# Fitting a nanobody to an MqsA family antitoxin

How does a binder grip a surface where hydrophobic side chains lie among carboxylates? Covering the former releases water, while burying the latter is costly unless polar partners replace that water. This site, on a type II toxin-antitoxin system MqsA family antitoxin from Oscillospiraceae, presents both.

Target sequence: MTCYLCNGNYKQSTTTHFVDLKKCMVIVKHVPCWECEQCGEIVYDDAVAERLDAIIKQVAEMMTEIAVVEYTDSKAA

Starting nanobody (VHH) sequence: ELQLVESGGGLVQAGGSLTVSCAASGFEFSLYYMGWSRQAPGKERELVAYISRTGRTIYEDTVKGRFTISRDNAKNTLYLQMNSLKPEDTAMYYCARLGGSKGGPPWWGQGTQVTVSG

Computed backbone of the complex, before any changes:
Amino acid sequence: MTCYLCNGNYKQSTTTHFVDLKKCMVIVKHVPCWECEQCGEIVYDDAVAERLDAIIKQVAEMMTEIAVVEYTDSKAA
Amino acid sequence: ELQLVESGGGLVQAGGSLTVSCAASGFEFSLYYMGWSRQAPGKERELVAYISRTGRTIYEDTVKGRFTISRDNAKNTLYLQMNSLKPEDTAMYYCARLGGSKGGPPWWGQGTQVTVSG
């Protein structure tokens, strides 16, 4: 896999995703990603992005000022 | 459902400026790389600019210095400011959602026509 920005190679990694929704801040830890070895740019697979979006929306409904959660592939235990 | 709706195209004189925009819905816009592609009649579609989730940008050499891609994640909107337009910029311009894997097809909209008269 080749980096969109610099032509470097991606490696499998994890990242902490921060989002400010104005009414709350959501922090999702250990999100799977591809990280460029050369420039450090992060990209998500489509499935991860969709799941991350679902996690953020679920947490945002809790009406909390700040939430720190773990990324999970599904709701299953 | 996923939708990308381009607007702002039109007819401009050579040397002129135009901004096209893309309204995104049905997915979390802030999680994806986005881009603009164009297709002139009889030519292959080409990606001319793209922008990362965090605002980092890359341009094709033929538009570098003249075009500016930007995004507003709060409004789910992608922009392309086109300056110093040339007749060869005439094309249908498409908003594209770029996947994390290059093996997956990009999603793109219906396009907006930009015509540059000399």

All structures and changes in binding here come from computation, not measurement. Residues are numbered sequentially along each chain, without an antibody numbering scheme. Each candidate mutates the binder and is compared with the working design, the best so far.

## Y32R

Y32 in CDR1 rests against target A49. Does Y32R retain, exceed or fall short of the starting design's binding?

Prediction: It roughly retains it, and Y32 stays. Arginine keeps the A49 contact and forms a salt bridge with target D46, but binder R53 loses its hydrogen bond to target I42. Gains and losses may cancel.

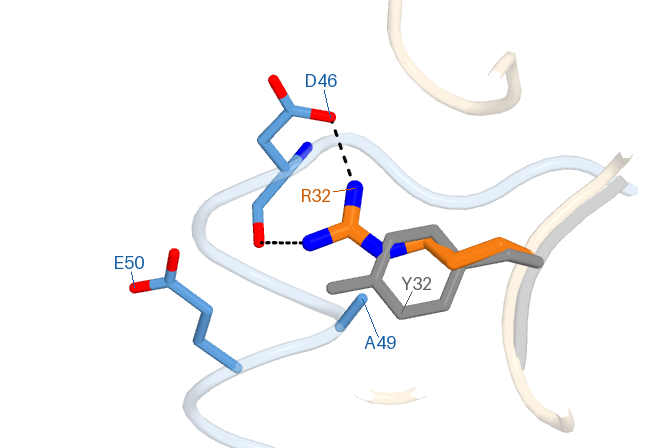
Y32R beside target D46, A49 and E50, with the old side chain gray, the new one orange and target residues blue. Each close-up shows one of several predicted models, with close polar atoms joined by dashes; a bond that most other predictions lack is treated as absent in the text.

## L31Y

L31 in CDR1 lies against the target's helical residues A49, L52 and D53. Is L31Y worse at binding?

Prediction: Yes, it is expected to be worse. No reliable pose emerges, but the ring may be too bulky here.

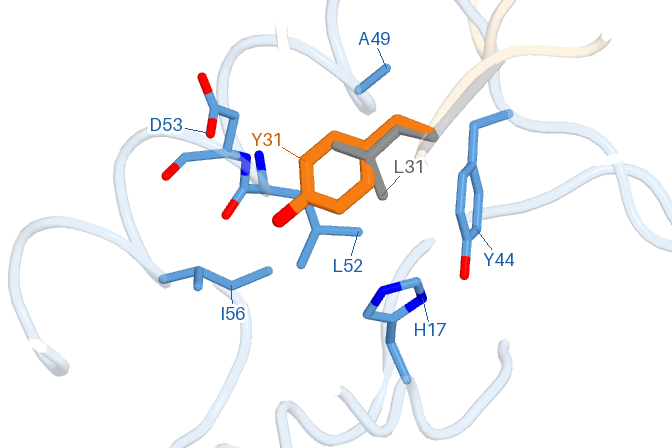
L31Y laid onto the earlier design's pose, near target A49, L52 and D53.

## S101A

S101 in CDR3 only grazes target D45. Does S101A make the binder less sticky?

Prediction: No, it is modelled as stickier, and S101A joins the working design. Alanine meets target M1 and W34, while the backbone at binder positions 101, 102 and 104 hydrogen-bonds to target D45 or D46. Removing the hydroxyl probably lets the loop settle against a nonpolar patch.

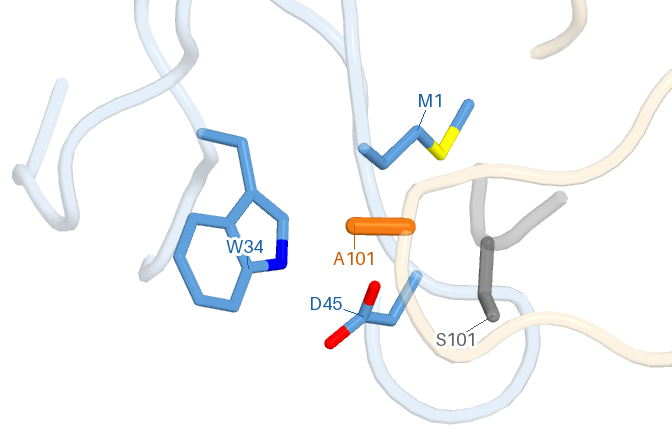
S101A with target M1, W34 and D45.

## R53Y

R53 in CDR2 now leans on target Y44. What happens to binding with R53Y?

Prediction: Computed binding falls sharply. The pose is uncertain, so contacts cannot explain the loss.

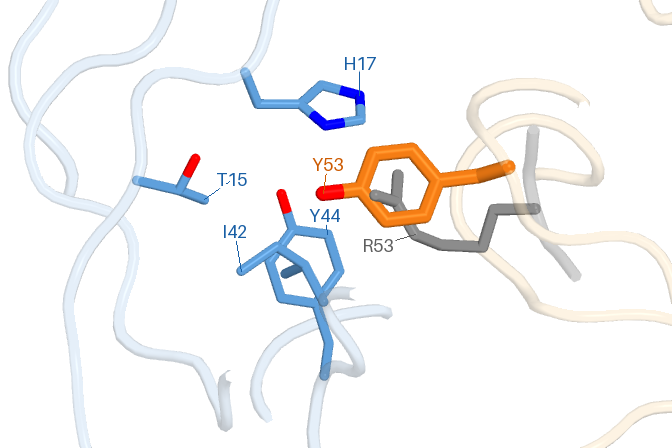
R53Y with target T15, H17, I42 and Y44.

## L98N

L98 in CDR3 touches target Y4. Does L98N match, exceed or fall short of the working design?

Prediction: It falls far short, with no dependable pose. Asparagine is similar in size, so its polar amide may be a poor substitute for hydrocarbon against the ring.

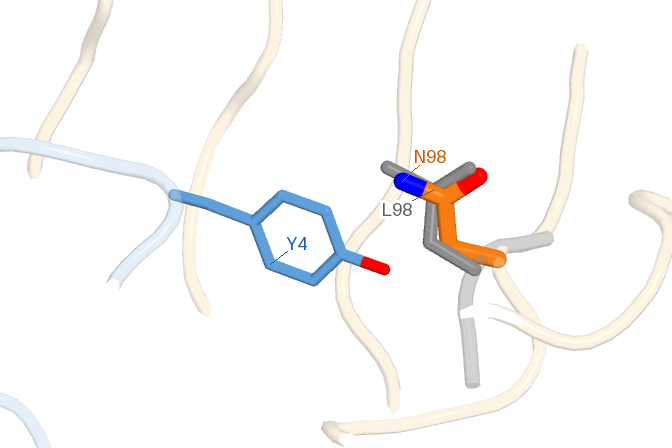
L98N with target Y4.

## L31T

Binder L31 still covers target A49, L52 and D53. Is L31T a poorer binder?

Prediction: Yes, it is expected to be far poorer. Its placement is unresolved, but threonine is plausibly too short and polar. Together with L31Y, this suggests a close fit for leucine.

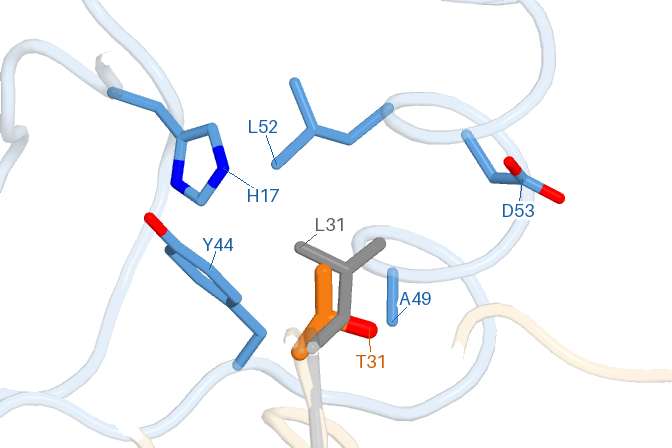
L31T laid onto the earlier design's pose, near target A49, L52 and D53.

## G103Y

G103 in CDR3 brushes target D45 and D46. Does G103Y loosen the binder's hold?

Prediction: Yes, the modelled hold is much weaker. No trustworthy pose shows why, though the loop may need glycine's small size or backbone freedom.

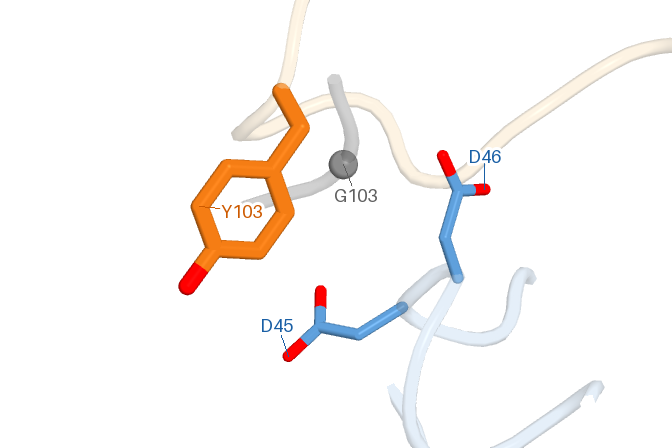
G103Y with target D45 and D46.

## K102Y

Binder K102 contacts target W34 and D45, and its backbone hydrogen-bonds to D45. If K102Y is introduced, how does binding change?

Prediction: Computed binding decreases. Tyrosine keeps the W34 contact, but binder positions 101 and 102 both lose their backbone bonds to D45, which likely accounts for the decline.

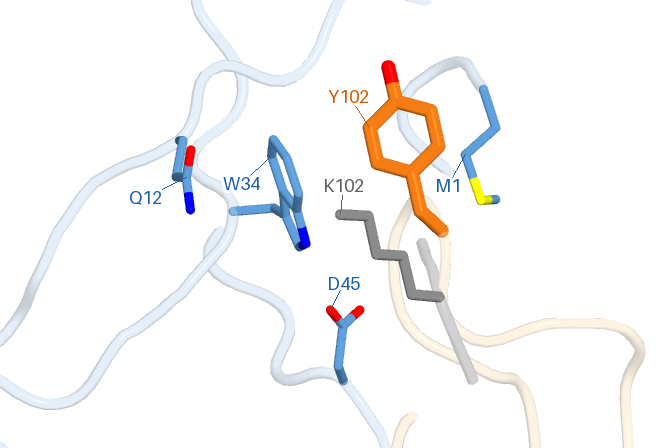
K102Y with target M1, Q12, W34 and D45.

## R53L

Binder R53 sits against target Y44. Does R53L retain, exceed or fall short of the working design's binding?

Prediction: It exceeds it, and R53L is carried forward. Leucine touches target I42 as well as Y44, and binder S30 and L31 reach target H17, although polar links to target E41 and D46 disappear. Given the tyrosine result, this patch seems to suit a compact aliphatic group better than a ring.

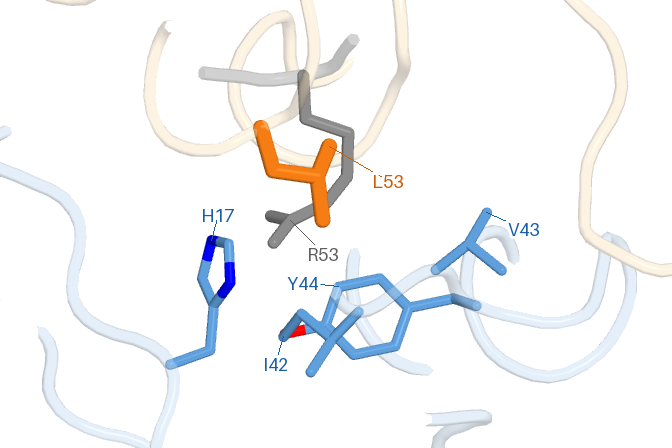
R53L with target H17, I42, V43 and Y44.

## Y33I

Y33 in CDR1 contacts target Y4, I42 and V43, and hydrogen-bonds to the I42 backbone. Is Y33I worse at binding?

Prediction: Yes, it is expected to be worse. Isoleucine keeps Y4 and V43 but loses I42, and binder Y50 and G100 also lose hydrogen bonds. Tyrosine's reach and hydroxyl probably both matter.

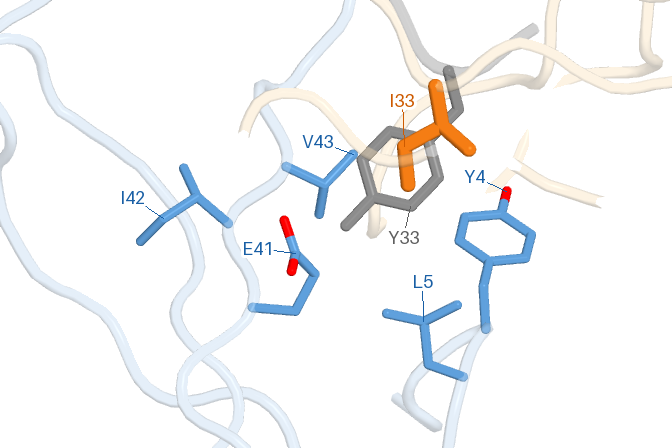
Y33I with target Y4, I42 and V43.

## S52R

S52 in CDR2 touches target L5 and hydrogen-bonds to target E41. Is the binder less sticky with S52R?

Prediction: Yes, it is modelled as far less sticky, with no reliable pose. Arginine could complement the glutamate's charge, but may simply not fit.

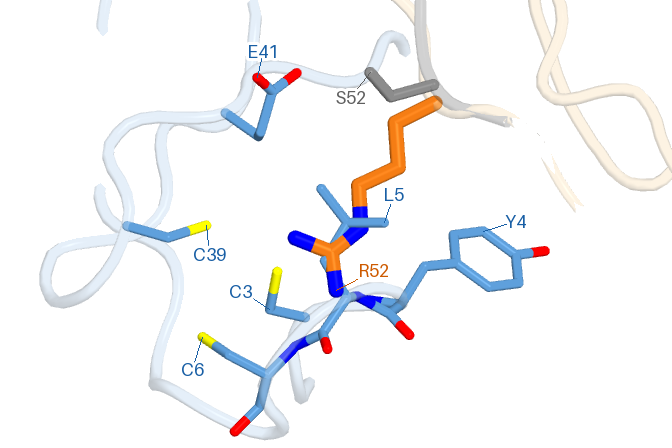
S52R laid onto the earlier design's pose, near target L5, C39 and E41.

## I58K

I58 in CDR2 rests on target L5. What does I58K do to binding?

Prediction: Computed binding increases, and I58K enters the working design. Lysine keeps the L5 contact and binder A101 gains target Y10, while binder Y50 loses its hydrogen bond to target Y4. These contacts do not clearly explain the gain, though positive charge may suit the acidic target.

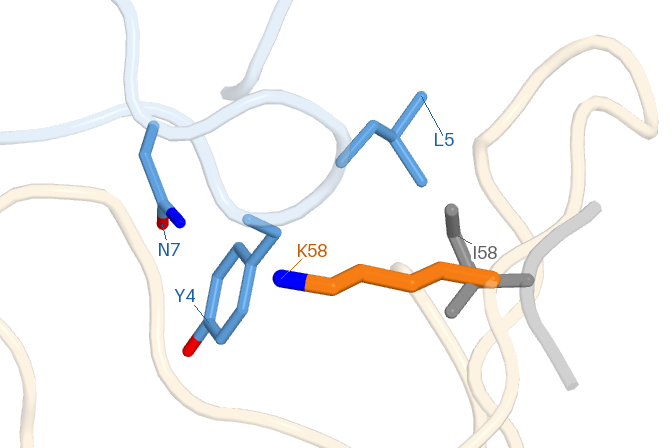
I58K with target Y4, L5 and N7.

## G100H

The backbone of G100 in CDR3 hydrogen-bonds to target D46. Does G100H equal, surpass or trail the working design?

Prediction: It trails far behind. Histidine contacts target M1 and V43 and hydrogen-bonds to target D45, but binder A101 loses target Y10 and W34. The added side chain appears to displace its neighbor.

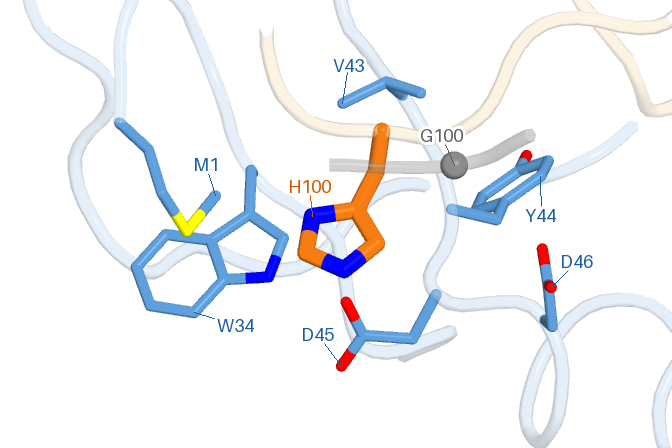
G100H with target M1, W34, V43, D45 and D46.

## G104A

G104 in CDR3 now makes only glancing contact with target D46. Does G104A bind less well?

Prediction: No, the two are expected to be comparable, and the working design is unchanged. Alanine also scarcely reaches D46, suggesting that its methyl fits but adds little.

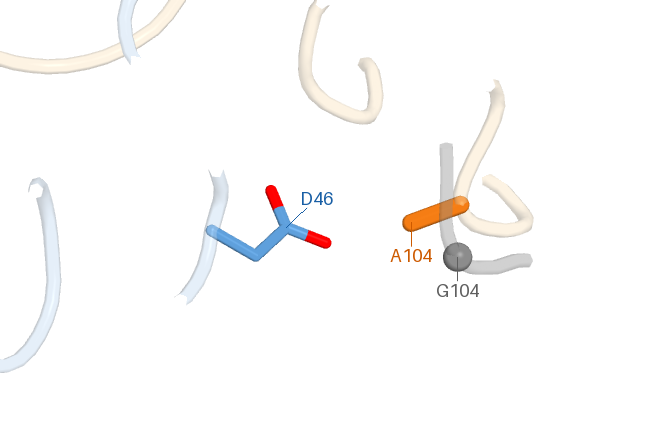
G104A with target D46.

## G100N

Binder G100 engages target D46 through its backbone. Does G100N reduce stickiness?

Prediction: Yes, modelled binding drops greatly, even though asparagine touches target D45 and hydrogen-bonds to D46. The contacts leave this unexplained, but both mutations here suggest that the loop's shape depends on glycine.

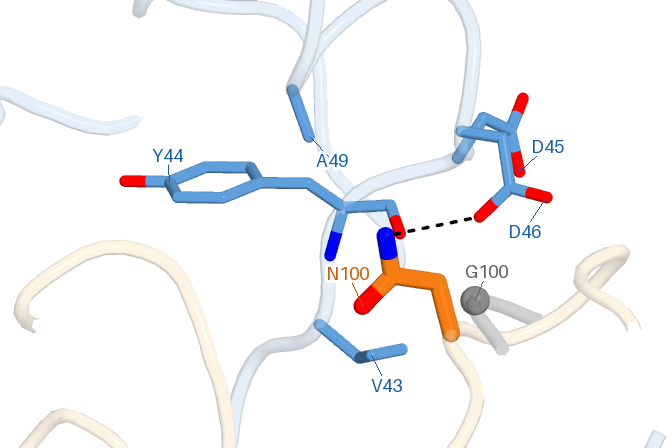
G100N with target V43, Y44, D45 and D46.

## G104D

Binder G104 lies at the fringe of target D46. What happens to binding with G104D?

Prediction: Computed binding increases, and G104D is kept. Aspartate presses against D46 and hydrogen-bonds to its backbone, and binder Y32 also reaches D46. These gains apparently outweigh the like charges of target D45 and D46 and the hydrogen bonds lost by binder E28 and S30.

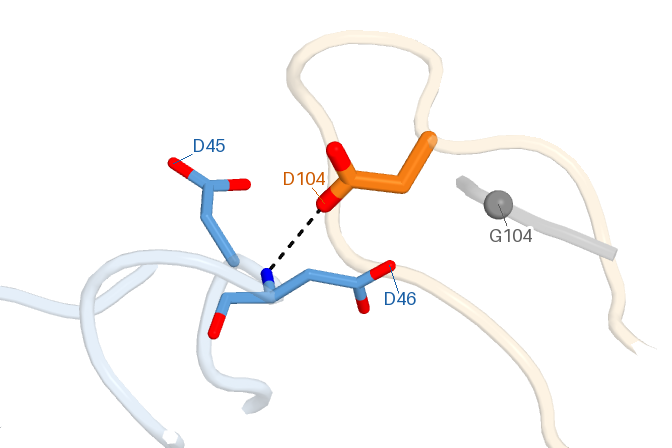
G104D with target D45 and D46.

## D104K

Binder D104 bonds to the backbone of target D46, close to two carboxylates. Does D104K retain, exceed or fall short of the working design's binding?

Prediction: It falls short. Lysine touches D46 but loses the backbone bond and forms no salt bridge. Although hydrogen bonds return elsewhere, an acceptor here seems more valuable than opposite charge.

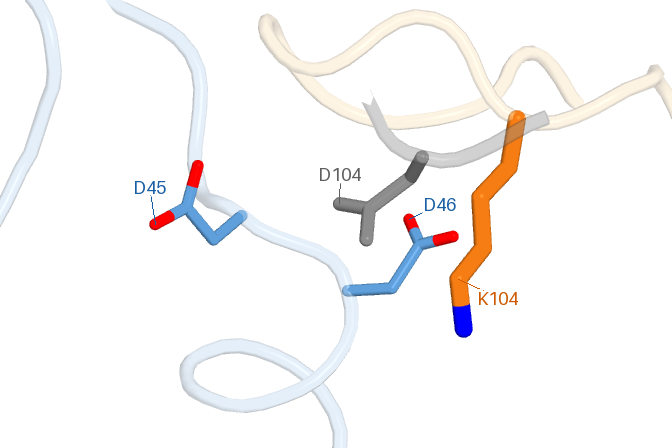
D104K with target D45 and D46.

## Y33A

Binder Y33 now spans target Y4, L5, I42 and V43, still bonding to the I42 backbone. Is Y33A a weaker binder?

Prediction: Yes, it is expected to be weaker. Alanine makes no lasting target contact, and other contacts rearrange. As with isoleucine, the smaller side chain presumably cannot bridge this surface.

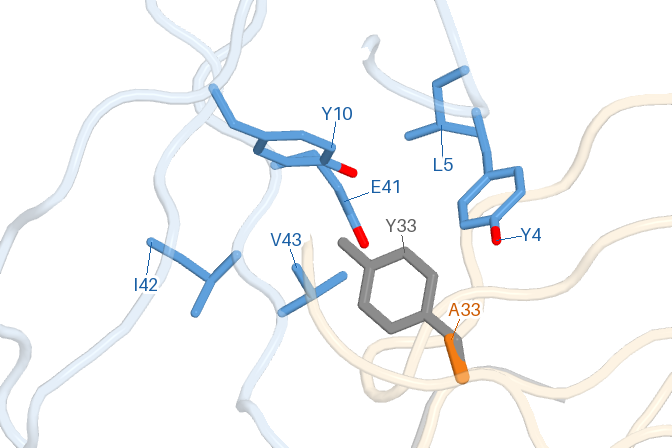
Y33A with target Y4, L5, I42 and V43.

## S52T

Binder S52 now contacts only target L5. Does S52T make the binder less sticky?

Prediction: Yes, it is modelled as less sticky. Threonine keeps L5 and adds a hydrogen bond to target E41, so the contacts do not explain the loss. Alongside S52R, it hints at limited room.

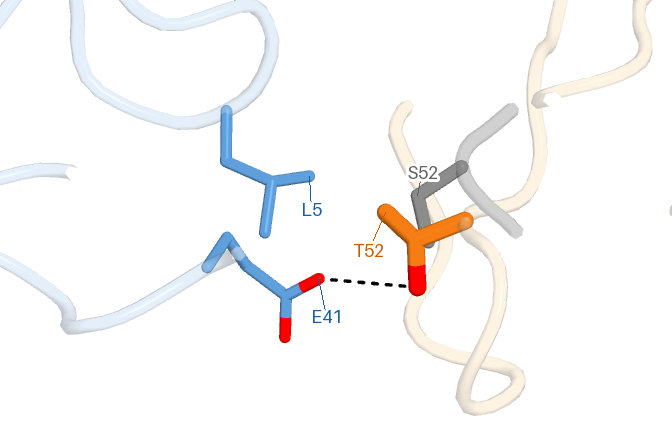
S52T with target L5 and E41.

## R53L/I58K/S101A/G104D

The best design overall carries these four mutations. It is predicted to bind far better than the start, with a confidently modelled interface.

Final sequence: ELQLVESGGGLVQAGGSLTVSCAASGFEFSLYYMGWSRQAPGKERELVAYISLTGRTKYEDTVKGRFTISRDNAKNTLYLQMNSLKPEDTAMYYCARLGGAKGDPPWWGQGTQVTVSG

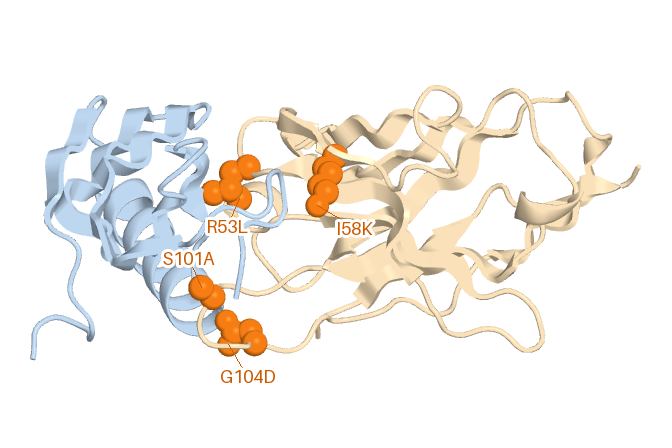
The whole final complex, with the target pale blue, the binder pale orange and the side chains of R53L/I58K/S101A/G104D as orange spheres.

## What this target wants from a binder

The predictions favor closely fitted nonpolar contacts: binder L31 on the target helix at A49 and L52, binder L53 on target Y44, binder L98 on target Y4, and binder A101 against target M1, Y10 and W34. Position 33 favors tyrosine, which spans several target side chains and bonds to the backbone of target I42.

Around target D45 and D46, they favor well-placed hydrogen bonds, from the binder backbone at A101 and K102 and from an aspartate at 104. Positive charge has a place too: in the final model, binder R56 and R97 pair with target E41 and D46, respectively, and binder K58 hydrogen-bonds to target N7. Of these three, only position 58 is tested.

The predictions disfavor replacing the binder's glycines at 100 and 103, enlarging S52, shrinking Y33, putting tyrosine at 31, 53 or 102, and making 31 or 98 polar. An extra contact or a complementary charge seems to help only when the surrounding loops can accommodate it.